# A Helical Minibinder at the Surface of a Tyrosine Phosphatase

The target is a protein-tyrosine-phosphatase from Planctomycetota, or possibly one domain of it.

Target sequence: MSTERTSVLFVCLGNICRSPMARWVMIDLARDRGVLQRLDIDSCGTGDWHSGEPADPRSATCAARNGLKTDHVARQFARDDGERFEYILVMDRSNQRDVLAMGAPKHKVRLLRSFDPLLIDAHERELEVPDPYYGGEQGFEQMYQMIRRACNGLLDTLPLR

The binder is a helical miniprotein of 63 residues.

Starting design: PDLSEEEVEELFYRIALEMSGDEERARELASRLHKKMFRLFEPAPREVLERNIRRVVRDKLGR

This is the structural model for those sequences.
């Protein structure tokens, strides 16, 4: 059978709050389902000003409270990411616009929350994960819950079974 | 085997009727949502569809 892995890249603006959380959540959910070995999971940002930095401590605290490991080094979307990854999952429409401008193939780029089945009839604006950077603790917990639900839906759609 | 779009509509209706007891409501939900459910999962095993349809119906019924 396949030794090939399905490759997933999560993208936000700075790669310190939302997309690291998505990576941690996706890894944890995939491990729980016994399919982690079938996946290559990474994250990046459309901007570069946090490159080399760890995740925002508020995201790391939220993730740790939810039992997730929080290893992370921020990086910017690289030109070859468009070829390397099958799924390029963005947090909001601004991220979407930016990765397309950076050369990502259109057919690979999707809003992460489009995989949330509870949003099956939602309008596109409702499919965003808001940037929690200037919000309080509730914003980070809401971000985590949005991401977790969407990643569960994503795993249900992937051809891993 | 994978369900067709029409089979997903019937499954959606049956689950929504079971959960609501309301034939009109169940038909409305299935008619409105089955195509999007089918497209999102792109023929998946029945158990995956059933699980996700139940989640959607529960949410739409306010549970």
């Amino acid at each position: 059978m396949s030794t090939e892995r399905t490759s997933v890249l999560f993208v936000c603006l700075g790669n310190i709050c939302r997309s690291p959380m998505a990576r941690w959540v996706m890894i944890d959910l995939a491990r729980d389902r016994g399919v982690l070995q079938r996946l290559d999971i990474d994250s990046c940002g459309t901007g570069d000003w946090h490159s080399g930095e760890p995740a925002d401590p508020r995201s790391a605290t939220c993730a740790a409270r939810n039992g997730l490991k929080t290893d992370h080094v921020a990086r910017q979307f690289a030109r070859d990411d468009g070829e390397r990854f099958e799924y390029i999952l963005v947090m909001d429409r601004s991220n979407q616009r930016d990765v397309l401008a950076m050369g990502a193939p259109k057919h690979k780029v999707r809003l992460l929350r489009s995989f949330d089945p509870l949003l099956i009839d939602a309008h596109e604006r409702e499919l965003e994960v808001p940037d929690p950077y200037y919000g309080g603790e509730q914003g980070f917990e809401q971000m985590y819950q949005m991401i977790r639900r969407a990643c569960n839906g994503l795993l249900d759609t992937l051809p891993l079974r | 085997p994978d369900l067709s779009e029409e089979e997903v509509e019937e499954l959606f209706y049956r689950i929504a009727l079971e959960m609501s007891g309301d034939e009109e409501r169940a038909r409305e939900l299935a008619s409105r949502l089955h195509k999007k459910m089918f497209r999102l999962f792109e023929p998946a095993p029945r158990e995956v569809l059933e699980r996700n349809i139940r989640r959607v119906v529960r949410d739409k019924l306010g549970r």

The site on the target runs from a helical stretch containing Phe115 into a loop bearing Pro117, Leu118, Ile120 and Asp121. Beside these lies a helix carrying Arg149, Gly153, Asp156 and Thr157. The binder meets this mixed nonpolar and charged surface with its helices 2 and 3.

All structures and outcomes here come from structure prediction and have not been tested experimentally. Each mutant is built on, and compared with, the best design so far, called the working design.

## The middle and edges of the interface

With M19L/L40K, binding is expected to fall far below that of the starting design. The binder's Met19, in helix 1, has no steady contact with the target, whereas its Leu40, in helix 2, rests against the target's Phe115, Pro117, Ile120 and Thr157. The mutant cannot be placed reliably. A charge in that largely nonpolar patch is a plausible cause, though the swaps are not separated.

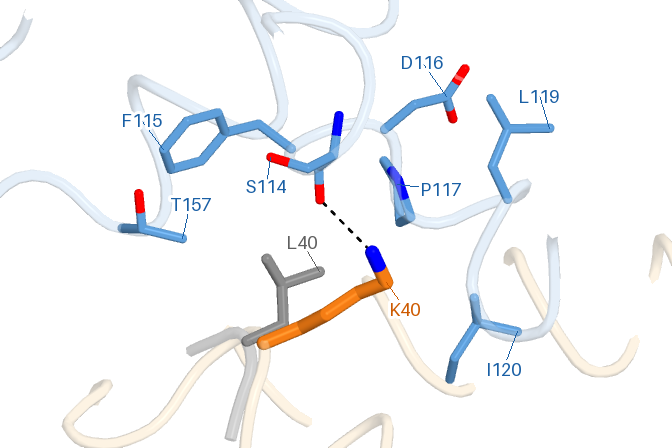
L40K beside the target's Phe115, Pro117, Ile120 and Thr157, with the old side chain gray, the new one orange and target residues blue. The close-ups each come from a single predicted structure, whose polar contacts are dashed; the text goes by what most predictions agree on, which may be fewer bonds.

Once V48I/K60R is introduced, the predicted interaction strengthens. Both swaps lie in helix 3. Ile48 touches the target's Asp156, as valine did. Arg60 keeps lysine's salt bridge to the target's Asp121 and adds a hydrogen bond to the backbone of Leu118, which suits arginine's broad, donor-rich tip. Elsewhere, the binder's Lys36 gains contact with Asp121 and its Met37 with Ile120, while its Leu40 leaves Ile120. Both swaps enter the working design.

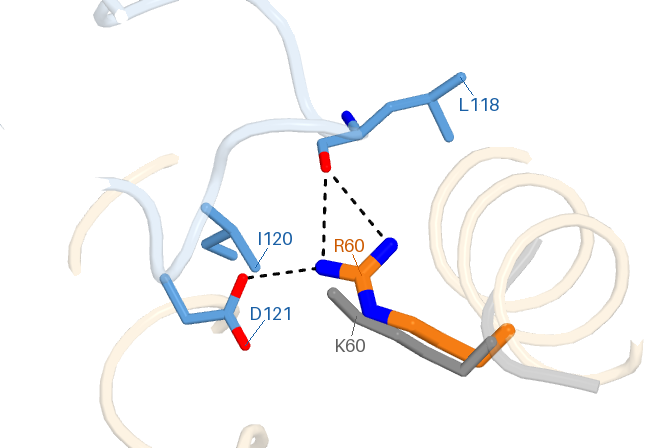
K60R with the target's Leu118, Ile120 and Asp121.

The binder with L40T/R51M is predicted to underperform the working design badly. The binder's Leu40 lay against the target's Phe115 and Thr157, and its Arg51, in helix 3, formed a salt bridge with Asp156 despite sitting near the target's like-charged Arg33. No dependable complex emerges. Threonine is shorter and more polar than leucine, and methionine cannot form a salt bridge, so either swap could be responsible.

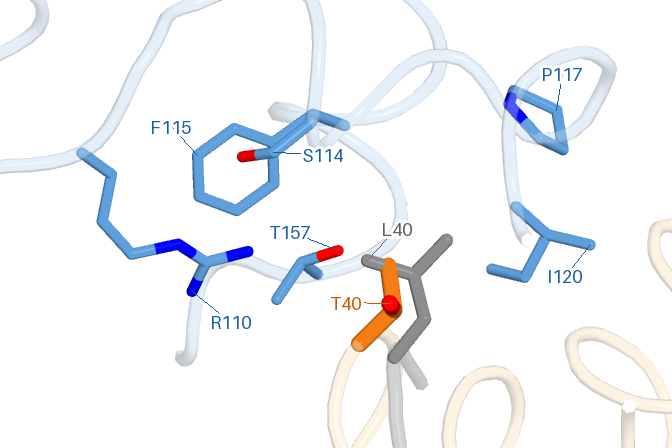
L40T near the target's Phe115, Pro117, Ile120 and Thr157.

## Along the target's loop

All told, the K36R/V56I/D59G/R60G mutant is predicted to bind much more weakly. The original side chains all face the target's loop: Lys36 at Ile120 and Asp121, Val56 at Pro117, Asp59 at Leu118, and Arg60 at Leu118 and Asp121. The mutant's position is uncertain. The glycines remove side chains and may loosen helix 3, but the blame cannot be assigned.

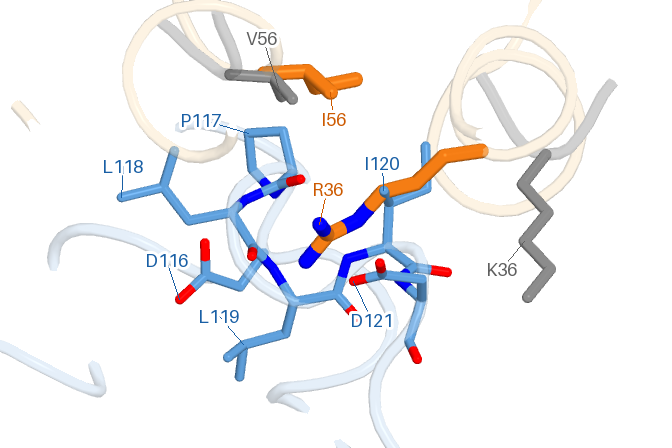
K36R and V56I, laid onto the earlier design's pose, with the target's Pro117, Leu118, Ile120 and Asp121.

The predicted consequence of L33I is greatly weakened binding. The binder's Leu33, in helix 2, touches the target's Ile120 and Asp121, and with isoleucine no reliable arrangement is found. The two amino acids are isomers, but isoleucine branches next to the backbone. Shape, or leucine's greater preference for helices, therefore seems to matter here.

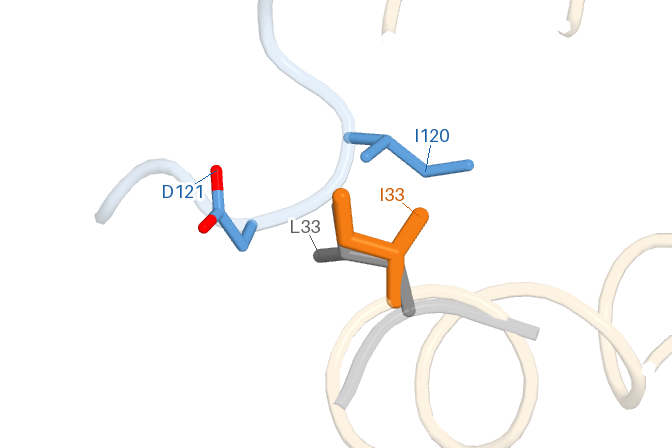
L33I, laid onto the earlier design's pose, beside the target's Ile120 and Asp121.

For F41Q/D59E, the binding outlook is likely very negative. The binder's Phe41, in helix 2, spans the target's Pro117, Asp156 and Thr157, while its Asp59 touches Leu118. The mutant has no well-defined placement. Replacing a broad aromatic ring with a flexible amide looks the harsher change, although lengthening the acid may also contribute.

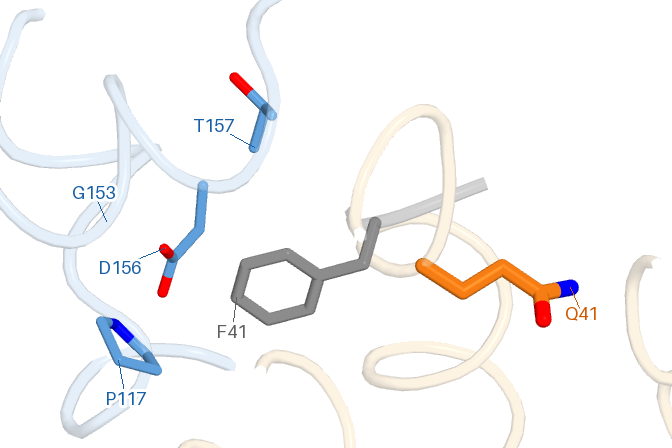
F41Q, laid onto the earlier design's pose, with the target's Pro117, Gly153, Asp156 and Thr157.

## Helix 3 and its neighbors

With R55L, binding is expected to increase over the working design. In that design, Arg55 of helix 3 forms a salt bridge with the target's Asp156; leucine instead lies against the target's Leu118. Nonpolar contact is apparently worth more here than the ion pair, perhaps because the binder's Arg51 and Asn52 already engage Asp156. Leu55 is carried forward.

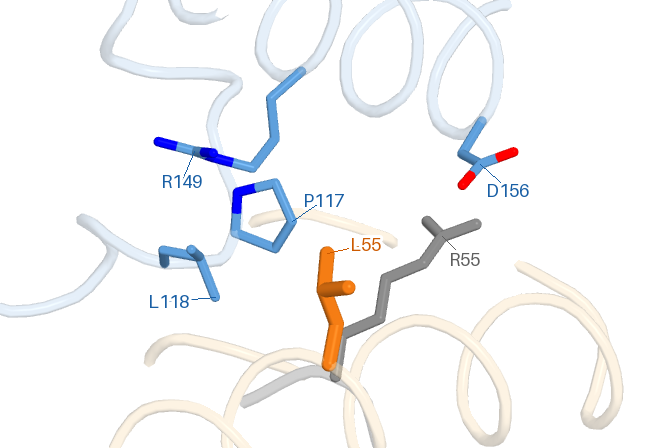
R55L among the target's Pro117, Leu118, Arg149 and Asp156.

Once L40S/F41H/N52Y/V56Y is introduced, the modelled interaction weakens sharply. The binder's Phe41, Asn52 and Val56 surround the target's Pro117, with Asn52 also hydrogen-bonding to Asp156 and Val56 touching Leu118; its Leu40 covers Phe115 and Thr157. The mutant finds no convincing fit. It loses nonpolar surface on helix 2 and gains bulk on helix 3, and these effects cannot be disentangled.

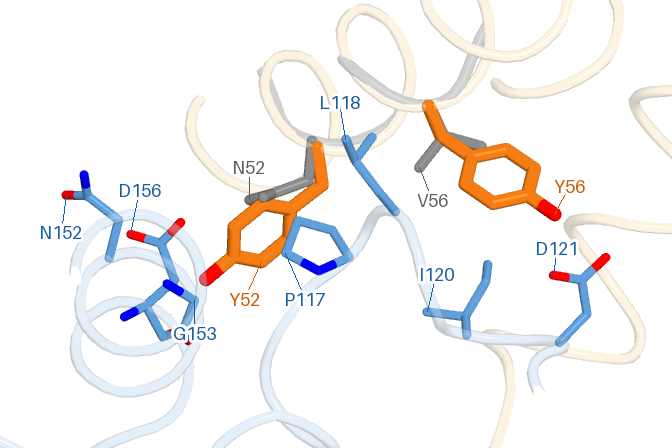
N52Y and V56Y, laid onto the earlier design's pose, near the target's Pro117, Leu118 and Asp156.

The binder with R32N/L40V/I48H/R60Y is predicted to fall far short of the working design. The swaps remove the binder's Arg32 and Arg60, both salt-bridged to the target's Asp121. They also shorten the side chain facing Phe115 and Thr157 and put histidine where Ile48 met Asp156. No trustworthy complex results. Losing both arginines is a reasonable suspect, but not the only one.

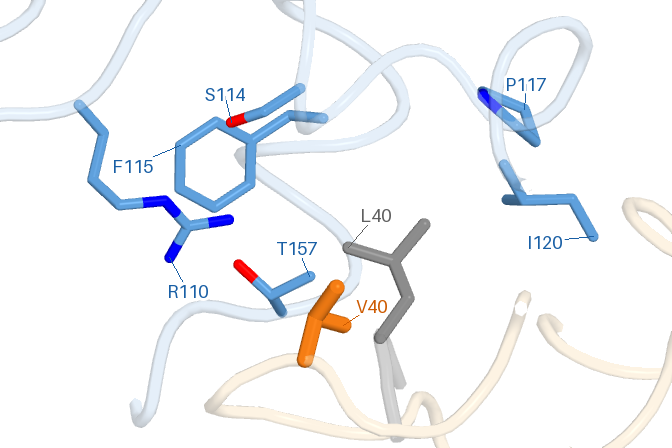
L40V, laid onto the earlier design's pose, near the target's Phe115, Ile120 and Thr157.

On balance, the D59L mutant is expected to bind far more weakly. The binder's Asp59 touches the target's Leu118, so leucine might seem a natural partner, yet the mutant cannot be positioned with confidence. The contacts do not explain this. A nonpolar neighbor is evidently no guarantee that a nonpolar swap will help.

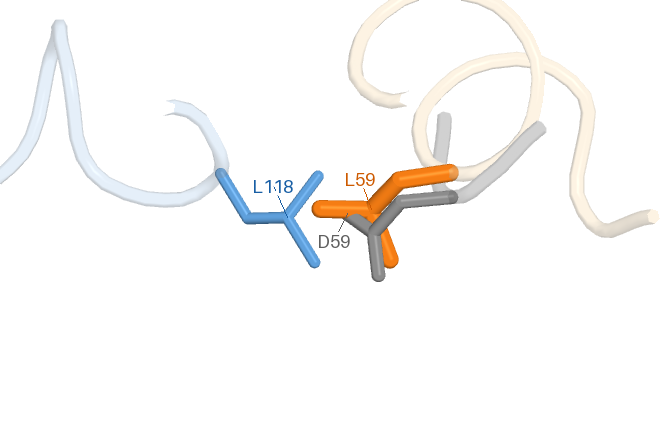
D59L beside the target's Leu118.

## Helix 2 and the surface around Pro117

L33D has the predicted consequence of much weaker binding. Aspartate still touches the target's Ile120, but it brings a negative charge close to Asp121, where leucine simply made contact. Repulsion probably adds to the damage. Since uncharged isoleucine also fares badly, the shared explanation is more likely the loss of leucine's particular fit or helical preference.

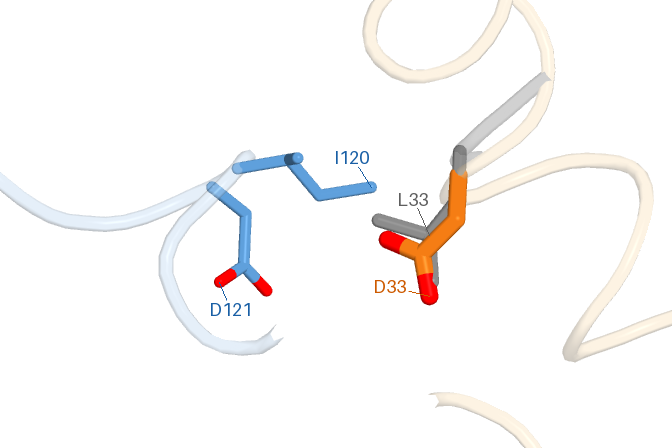
L33D with the target's Ile120 and Asp121.

The outlook for binding with F41H is likely to be strongly negative. Histidine retains contact with the target's Asp156 but loses phenylalanine's contacts with Pro117 and Thr157. The binder's Leu40 now touches Pro117, without making up the loss. This single swap suggests that position 41 needs a large nonpolar face, which neither histidine nor the earlier glutamine offers.

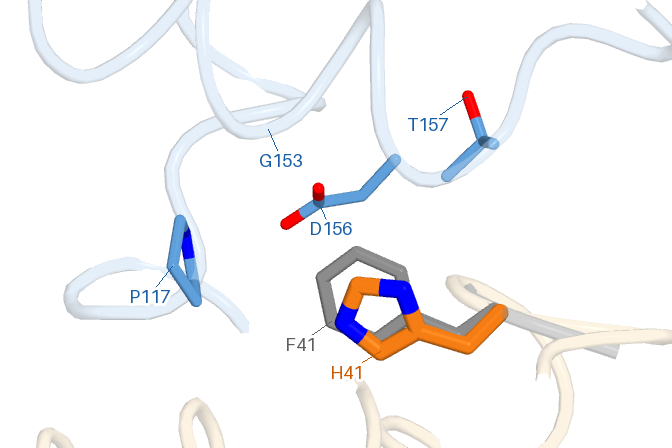
F41H among the target's Pro117, Gly153, Asp156 and Thr157.

With V8G/F38Y/P43F/L55F, binding is expected to rise above that of the working design. Binder positions 8 (helix 1), 38 (helix 2) and 43 (a loop) make no steady target contact before or after. Phe55 keeps leucine's contact with the target's Leu118 and extends to Pro117 and Arg149. The binder's Leu40 regains Ile120, while its Leu33 loses it. The ring's wider reach is an attractive explanation, but the other swaps could act through the binder's fold. All four are carried forward.

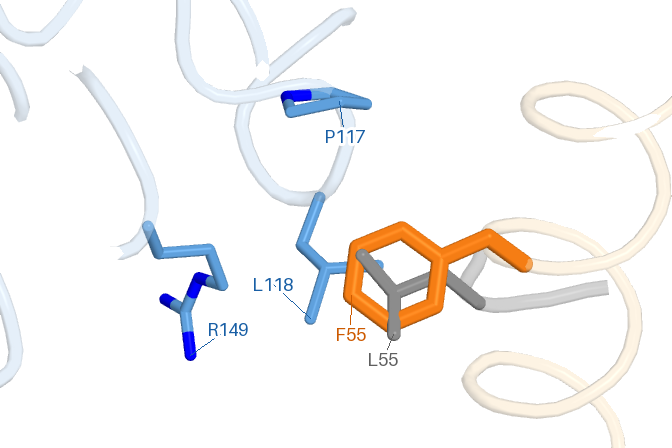
L55F with the target's Pro117, Leu118 and Arg149.

Once L40F is introduced, the predicted interaction weakens. Phenylalanine touches the target's Phe115, Ile120 and Thr157, just as leucine does, so the contacts alone do not account for the decline. The rigid ring may fit less comfortably. Every replacement at binder position 40 so far accompanies a loss, though only this one is made alone.

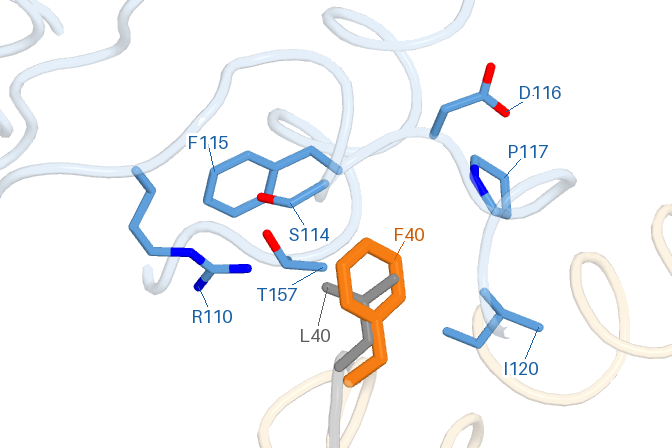
L40F against the target's Phe115, Ile120 and Thr157.

The binder with V56E is predicted to trail the working design by a wide margin. The binder's Val56 sits against the target's Pro117, and glutamate leaves the complex without a reliable arrangement. A long, charged side chain is probably a poor substitute for a compact nonpolar one against the proline ring.

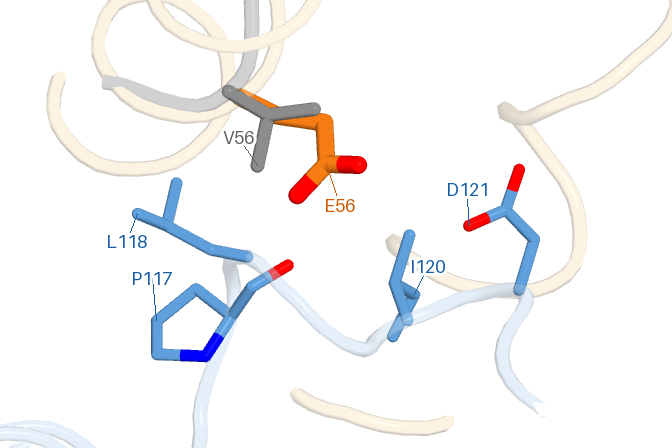
V56E, laid onto the earlier design's pose, near the target's Pro117, Leu118, Ile120 and Asp121.

## The side facing Asp156

Taken together, H34G/I48T/F55L/R58A is predicted to leave binding about the same. Binder positions 34 and 58 have no steady target contact in either form, and Thr48 touches the target's Asp156 as isoleucine did. Leu55 keeps Leu118 but gives up Pro117 and Arg149. Unless the other swaps compensate, the ring at 55 is dispensable, which cautions against crediting it with the earlier gain. The working design is unchanged.

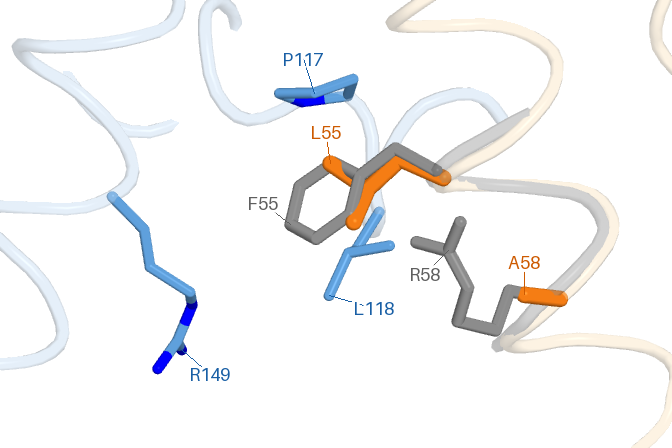
F55L and R58A with the target's Pro117, Leu118 and Arg149.

The expected consequence of R39E/N52Y is a large loss of binding. Binder position 39 makes no steady target contact with either side chain. Tyr52 preserves asparagine's contact with the target's Pro117 and its hydrogen bond to Asp156, and also leans against that aspartate. However, the binder's Arg51 loses its salt bridge to Asp156, along with its proximity to the target's Arg33. Tyrosine may crowd Arg51 out, though the charge reversal at 39 could matter too.

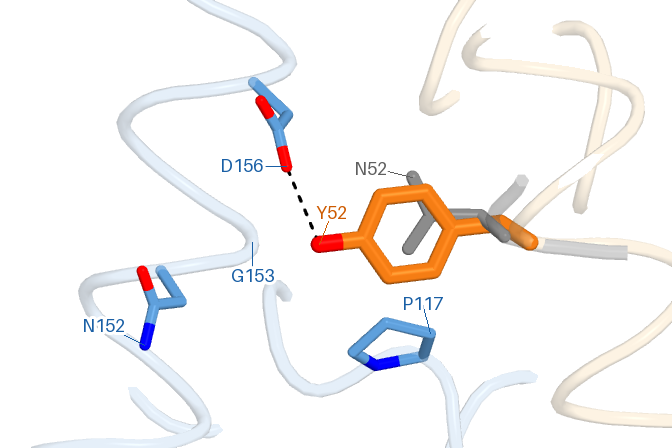
N52Y near the target's Pro117, Asn152, Gly153 and Asp156.

For I48V, the binding outlook is likely neutral. Valine and isoleucine both touch the target's Asp156, and the extra carbon seems to add little. This return to the starting residue suggests that K60R supplied the earlier V48I/K60R gain, although the background has since changed. The working design keeps Ile48.

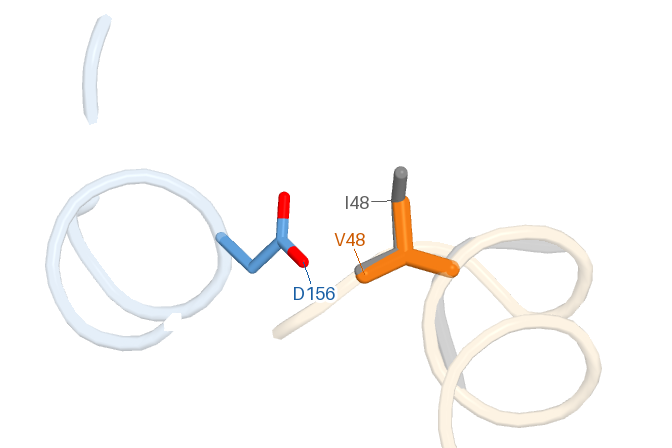
I48V beside the target's Asp156.

With R32L/L40M/I48E/V56S, binding is expected to drop steeply from the working design. The swaps remove Arg32's salt bridge to the target's Asp121, replace the leucine facing Phe115, Ile120 and Thr157, put an acid at the position beside Asp156, and make the partner of Pro117 polar. The mutant has no dependable placement, and any of these changes could contribute.

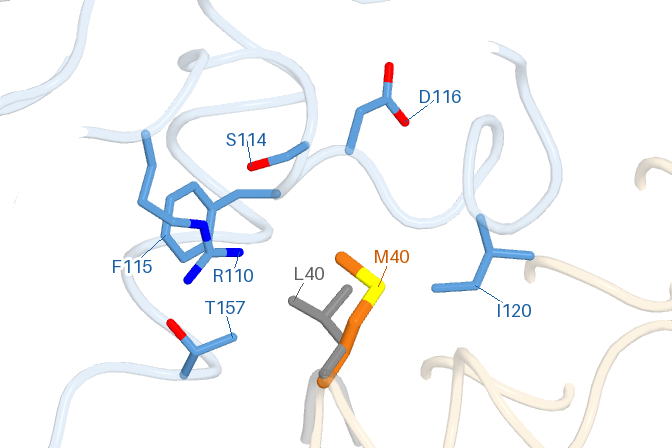
L40M, laid onto the earlier design's pose, near the target's Phe115, Ile120 and Thr157.

## What this target wants from a binder

The best design overall carries V8G/F38Y/P43F/V48I/R55F/K60R. It is predicted to bind far better than the starting design, with a confidently modelled interface.

Final design: PDLSEEEGEELFYRIALEMSGDEERARELASRLHKKMYRLFEFAPREILERNIRFVVRDRLGR

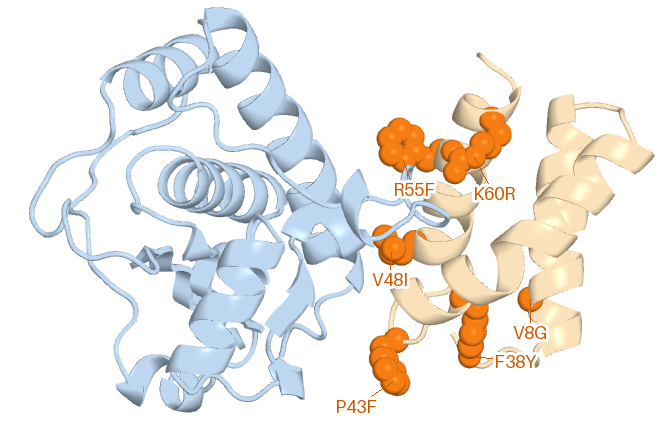
The whole final complex, with the target pale blue, the binder pale orange and side chains that differ from the start as orange spheres.

The predictions favor a closely fitted nonpolar center. On the binder, that means Leu40 against the target's Phe115, Ile120 and Thr157, with Phe41 and the compact Val56 against Pro117. At position 55, leucine or phenylalanine facing the target's Leu118 is preferred to arginine. Leu33 and Asp59 are also best retained, although their contacts only partly explain why.

Around this center, the favored designs answer the target's acids with basic and polar groups. The binder's Arg32 and Arg60 pair with Asp121, with Arg60 also reaching the backbone of Leu118, while its Arg51 and Asn52 engage Asp156. Support for these residues comes from combined swaps and is less direct. Position 48 is more forgiving, accepting valine, isoleucine and apparently threonine.

The predictions argue against charged or polar groups in the center, an acid beside the target's Asp121, and probably bulk at binder position 52. Even nonpolar replacements at binder positions 33 and 40 are disfavored, so the shape of a side chain appears to count as much as its chemical class.